The target is a protein from Pseudonocardiaceae bacteria, annotated as a member of the polyketide cyclase/dehydrase/lipid transport family. Its binding site is largely helical, with a patch of nonpolar side chains bordered by charged ones, many of them arginines.

The target's sequence: MVDETFLAVPPERLAREFADPARWRRLWPDLDLRVFADRGPQGVRWSVVGDAWRGSMEVWLEAVGDGTVLHWFLRVDPVGAPLGRRAATREAQRRQRAAKVLAFALKDRLEAGRPPGVPPAHPDEGPITFA

The starting design, a 79-residue minibinder: MKKINKITNDSIKIYLYVRPSKEKDKYILEIFLQGKNSVFRIKLLEEEFSDEKEAIKEFDKRVERYKEYLEKLDKEAKQ

At the outset, the binder's strands laid I12, I14, L33, I42 and L44 against a patch that included the target's W24, L27, V101, L102 and A105. The binder's helix added Y66 and Y69 near target F104, while binder D10 and R65 formed salt bridges with target R97 and D108, respectively.

Every structure and binding outcome here came from computational prediction, not from experiment. Each candidate was built from the best design up to that point, called the reference, and compared with it.

## Candidate 1: G35→T and I42→M

With G35→T and I42→M, on neighboring binder strands, predicted binding was stronger. Glycine had only grazed the target's L27, whereas threonine rested against it and hydrogen-bonded to its backbone. I42 had touched target W24, R26 and L27. The longer, more flexible methionine gave up R26 but reached R23 and L102.

The binder shifted, and its I14 left target V101. Either swap could have supplied the gain, and both were carried into the new reference.

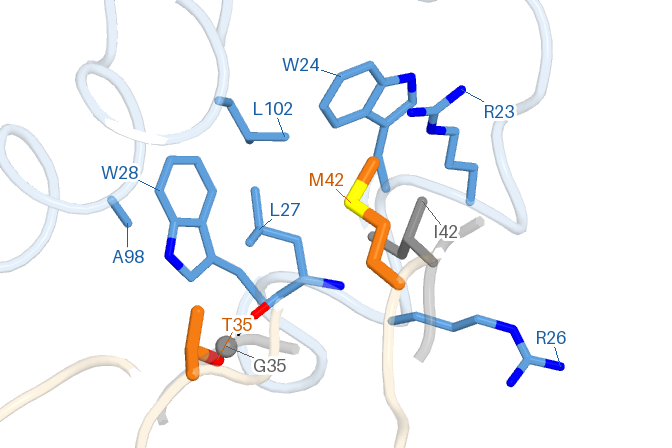
G35→T and I42→M near target W24, L27 and L102, with old side chains in gray, new ones in orange and target residues in blue. Each close-up shows one of several predicted models, with close polar atoms joined by dashes; the text follows the consensus of the predictions, so the two can differ.

## Candidate 2: S38→D, K43→D and Y69→L

The combination of S38→D, K43→D and Y69→L was computed to be unfavorable. In the reference, the binder's loop residue S38 hydrogen-bonded to the backbone of target R26, and K43 used its own backbone to bond with R23. On the binder's helix, Y69 lay against target K100, V101 and F104 and bonded to the K100 backbone.

Leucine cannot make that bond, and the aspartates added negative charge. The candidate had no reliable pose, however, so the cause stayed unclear, and it was dropped.

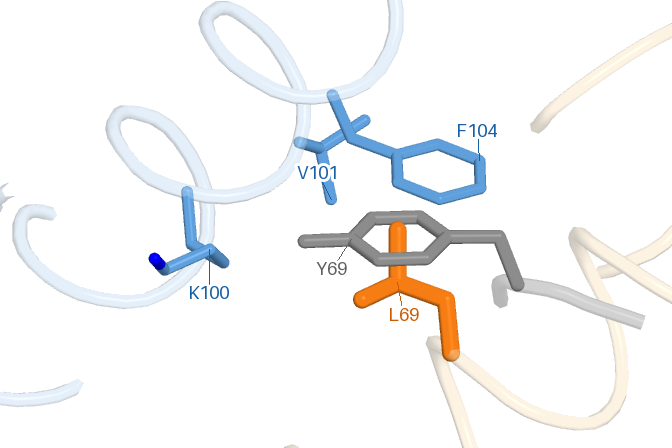
Y69→L beside target K100, V101 and F104.

## Candidate 3: L45→F and Y69→E

Predicted binding was essentially unchanged by L45→F and Y69→E. Phenylalanine leaned on target R109, as leucine had. Glutamate kept the contact with target F104 but lost those with K100 and V101.

Elsewhere, the binder picked up contacts with I128 and A131 in the target's tail, while its L33 lost target L27 and L102. Gains and losses may have canceled out. The reference stayed as it was.

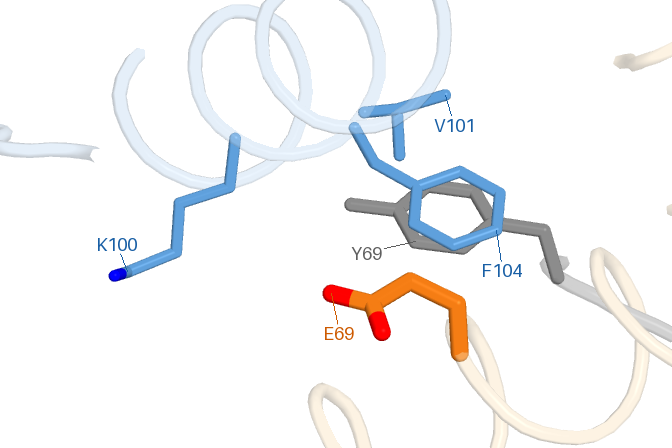
Y69→E with target K100, V101 and F104.

## Candidate 4: I12→Y and K36→I

Swapping I12→Y and K36→I strengthened predicted binding. On a binder strand, tyrosine kept isoleucine's contact with target V101 and traded A98 for R97, whose long side chain can suit an aromatic ring. In a binder loop, K36 had placed a positive charge near the target's positive R94. Isoleucine packed against that arginine instead, plausibly relieving repulsion.

The pose moved, bringing binder N37 onto target W28, M42 onto F130, and R41 into a backbone hydrogen bond with A131, while contacts with R23 were lost. Neither swap was tested alone, and the pair became part of the reference.

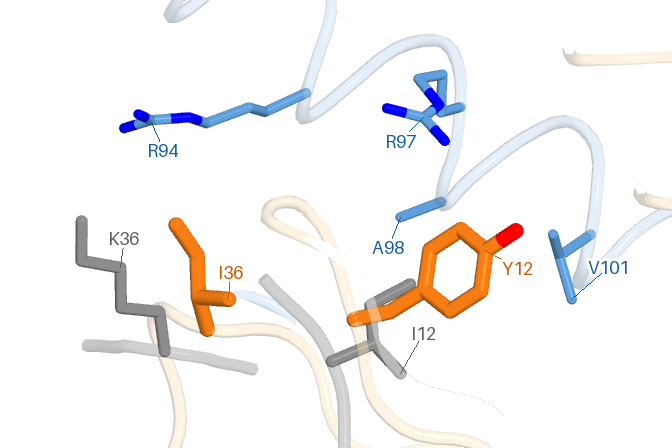
I12→Y and K36→I among target R94, R97, A98 and V101.

## Candidate 5: N37→G and Y69→W

Predicted binding was much weaker after N37→G and Y69→W. The binder's N37 had rested on target W28 and D30, and Y69 had touched F104 while bonding to the K100 backbone. Glycine removed a side chain from the loop, and tryptophan replaced the tyrosine with a larger ring lacking its hydroxyl. No dependable pose emerged to show which mattered, and neither was kept.

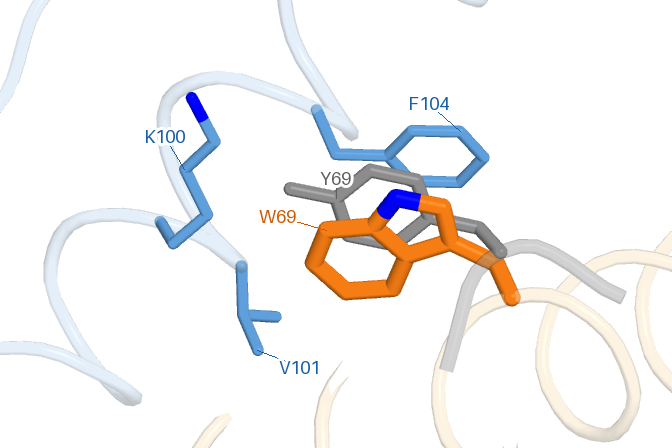
Y69→W near target K100, V101 and F104.

## Candidate 6: Y69→W

On its own, Y69→W was computed to be strongly unfavorable, again leaving the binder without a clear placement. This swap was therefore enough to account for the previous result. Losing the bond to target K100 was probably not the whole story, since glutamate had lost it in a candidate that held its ground. The larger ring may have fitted poorly in this setting. The reference kept its tyrosine.

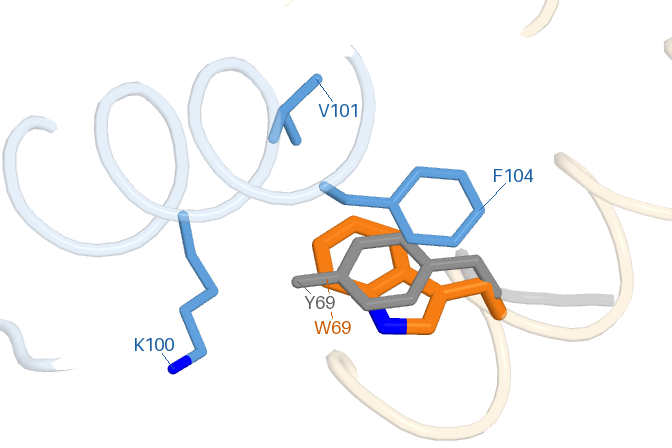
The lone Y69→W swap against target K100, V101 and F104.

## Candidate 7: V39→T and Y69→W

Pairing V39→T with Y69→W left predicted binding about level with the reference. Tryptophan now settled against target F104, without the bond to K100. The binder shifted, regaining contacts with target R23 and giving up ones with F130 and A131.

Adding V39→T had thus offset the cost of tryptophan. The contacts did not explain how, as neither valine nor threonine steadily touched the target from this loop position. With no net gain, the pair was not adopted.

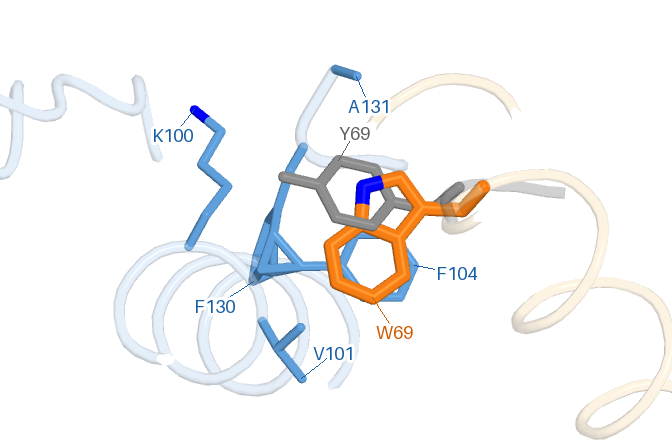
Y69→W with target K100, V101, F104, F130 and A131.

## Candidate 8: S50→D and R65→M

S50→D and R65→M weakened predicted binding sharply. The binder's S50 sat in a loop with no consistent target contact, but R65, on the helix, formed a salt bridge with target D108. Uncharged methionine cannot replace that pairing, making it the likelier culprit. The swaps were not separated and no trustworthy pose resulted, so this remained an inference. Both were discarded.

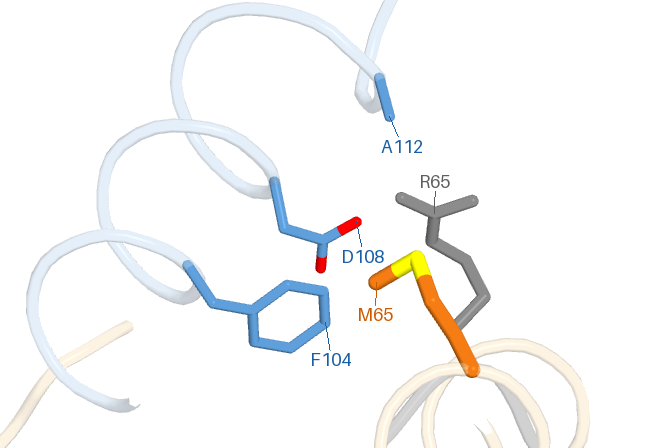
R65→M, laid onto the reference's pose, near target F104, D108 and A112.

## Candidate 9: L44→M and K61→L

Predicted binding came out weaker with L44→M and K61→L. On the binder's strand, methionine preserved leucine's contact with target A105 and its backbone bond to R109, and also reached L102, L106 and I128. Position 61, on the helix, had no steady target contact before or after.

Binder I14 regained target V101, but M42 lost W24. The methionines may have competed for space, or K61→L may have affected the binder itself. Broader contact did not make a better design, and the reference stood.

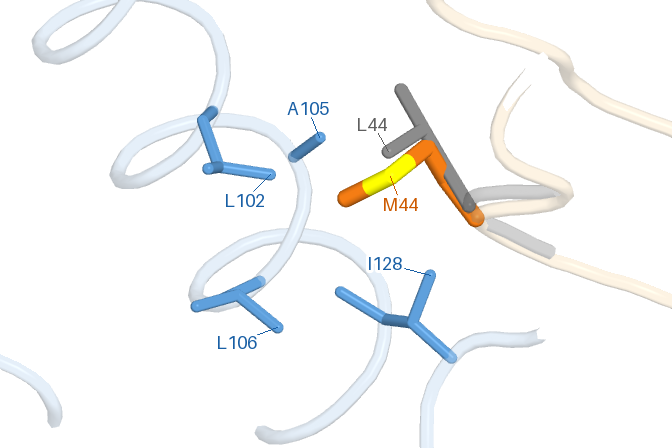
L44→M among target L102, A105, L106 and I128.

## Candidate 10: R41→H and M42→A

Together, R41→H and M42→A were computed to be highly unfavorable. The binder's R41 had bonded to target A131 through its backbone, which histidine could in principle also do. M42 had nestled among target W24, L27, L102, I128 and F130, a space alanine is too small to fill. An emptied pocket was the plausible explanation, though there was no convincing pose to confirm it. The candidate was set aside.

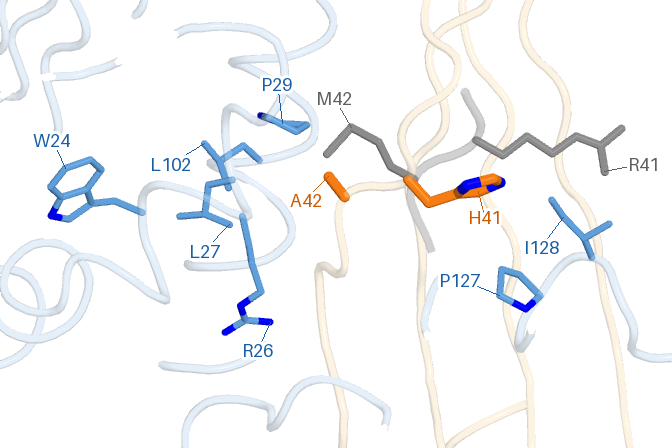
R41→H and M42→A near target W24, L27, L102 and I128.

## Candidate 11: L44→F and L45→N

With L44→F and L45→N, predicted binding became far weaker. These adjacent binder leucines had lain against target A105 and R109, respectively. A rigid ring at 44 may have been too bulky, while polar asparagine at 45 offered less surface for the arginine's hydrocarbon stem. The model found no firm pose, and both leucines stayed in the reference.

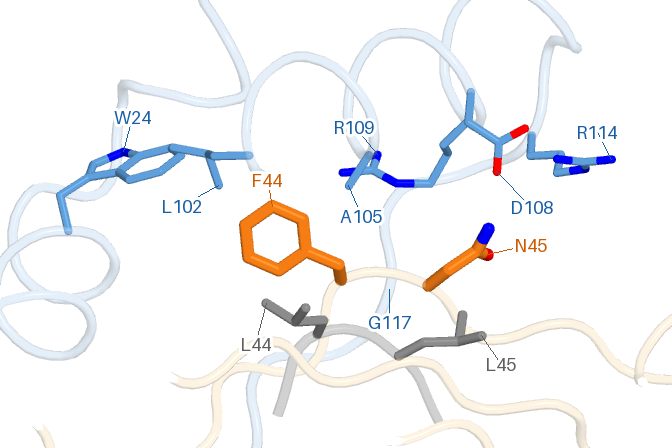
L44→F and L45→N near target L102, A105, D108 and R109.

## Candidate 12: L33→W and R41→M

The swaps L33→W and R41→M gave much weaker predicted binding. From a binder strand, L33 had packed against target L102, where the far larger tryptophan may not have fitted. Methionine at 41 removed a charge, although the old bond to target A131 had involved only backbone atoms. The binder's placement was too uncertain to assign blame, and neither swap went forward.

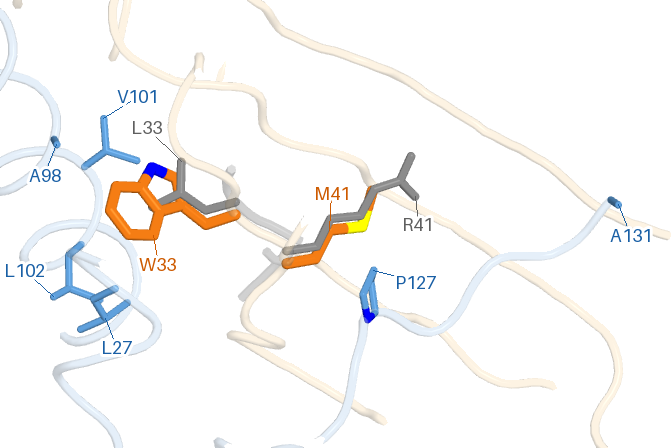
L33→W and R41→M with target L27, V101, L102 and A131.

## Candidate 13: V39→T, Y69→W and L70→M

Combining V39→T, Y69→W and L70→M was computed to be favorable. In a shifted pose, tryptophan spread across target F104, A105 and D108, where tyrosine had touched F104 and bonded to K100. Binder Y12 gained target A98, and E47 formed a salt bridge with target R114, which also brought that arginine near the binder's positive R62. Some contacts with the target's tail were lost.

Only L70→M distinguished this design from candidate 7, so it tipped the balance in this background. Yet leucine had merely brushed target V101, and neither M70 nor T39 made steady contact. The effect was presumably indirect, perhaps through how the helix sat. All three swaps entered the reference.

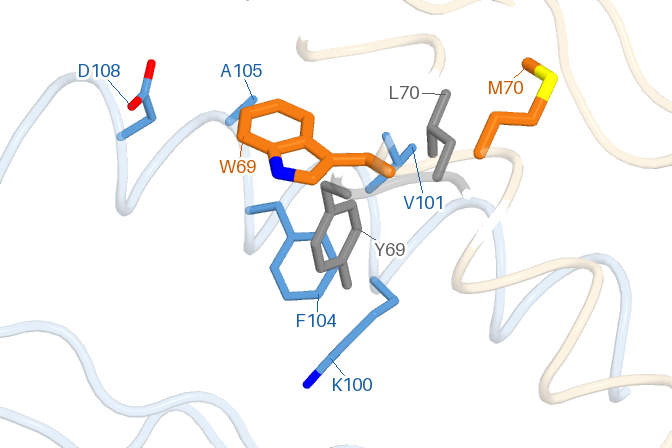
Y69→W and L70→M near target V101, F104, A105 and D108.

## Candidate 14: R62→K

The single swap R62→K made predicted binding stronger. Arginine on the binder's helix had formed a salt bridge with target D108, but also sat close to the like-charged R114. Lysine kept the bridge without that close approach, suggesting that it preserved the attraction while easing the repulsion. Although binder S11 lost its hydrogen bond to target R97, this candidate became the reference.

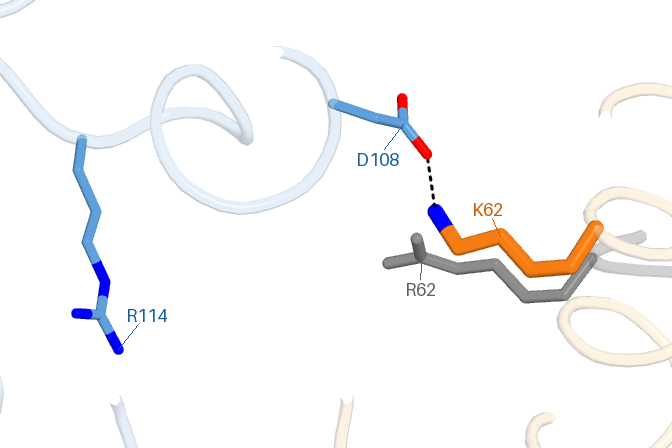
R62→K with target D108 and R114.

## Candidate 15: T35→E

T35→E was computed to be very unfavorable. The binder's threonine had fitted against target L27 and W28, with a hydrogen bond to the L27 backbone. Glutamate is longer and charged, and probably could not reproduce that close fit. No reliable pose was found, and threonine was retained.

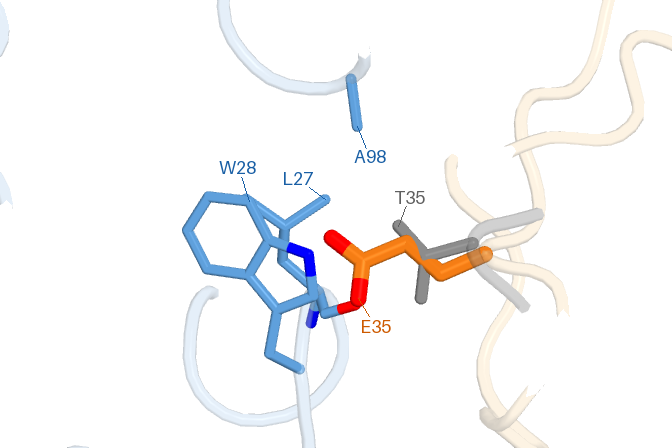
T35→E, overlaid on the reference's pose, beside target L27, W28 and A98.

## Candidate 16: T35→K

Predicted binding was also far weaker with T35→K, which likewise lacked a settled pose and was dropped. Since opposite charges fared alike, the sign of the charge was unlikely to be the problem. The space beside target L27 and W28 seemed to suit a small, neutral side chain.

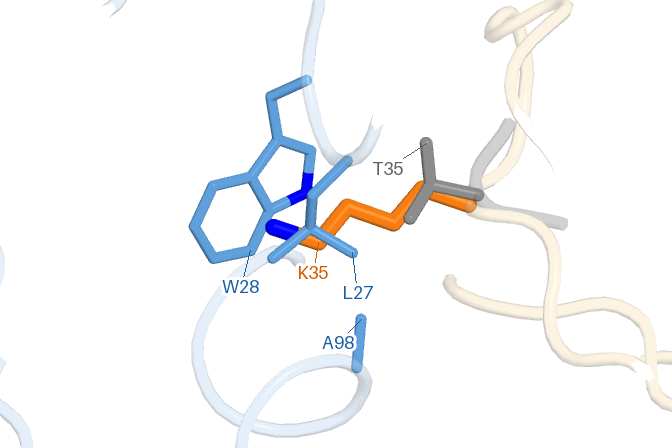
T35→K, overlaid on the reference's pose, next to target L27, W28 and A98.

## What the target wants

Candidate 14 was the best design overall, with a confidently modeled interface and much stronger predicted binding than the start. It carried I12→Y, G35→T, K36→I, V39→T, I42→M, R62→K, Y69→W and L70→M.

Its sequence: MKKINKITNDSYKIYLYVRPSKEKDKYILEIFLQTINSTFRMKLLEEEFSDEKEAIKEFDKKVERYKEWMEKLDKEAKQ

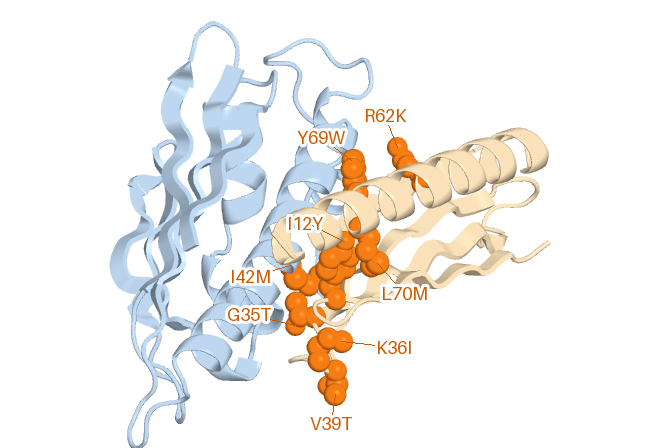
The final complex, with the target in pale blue, the binder in pale orange and side chains that differ from the start as orange spheres.

The predictions favor a nonpolar center of well-matched side chains: binder M42 against target W24, L27, L102 and F130, flanked by leucines at 33, 44 and 45. Binder position 35 suits a small, neutral hydrogen-bond donor for the target's L27 backbone. Aromatics at binder 12 and 66 cover target V101. Tryptophan at 69 can cover F104, but it paid off only in the company of T39 and M70.

Around the rim, the predictions favor complementary charges, with binder D10 and D74 facing target R97, and binder K62 and R65 facing D108. They argue against long, charged side chains at 35 and positive charges crowding target R94 or R114. More tentatively, since these swaps came in pairs, they also discourage shrinking 42, putting bulky rings at 33 or 44, and removing the charge at 65.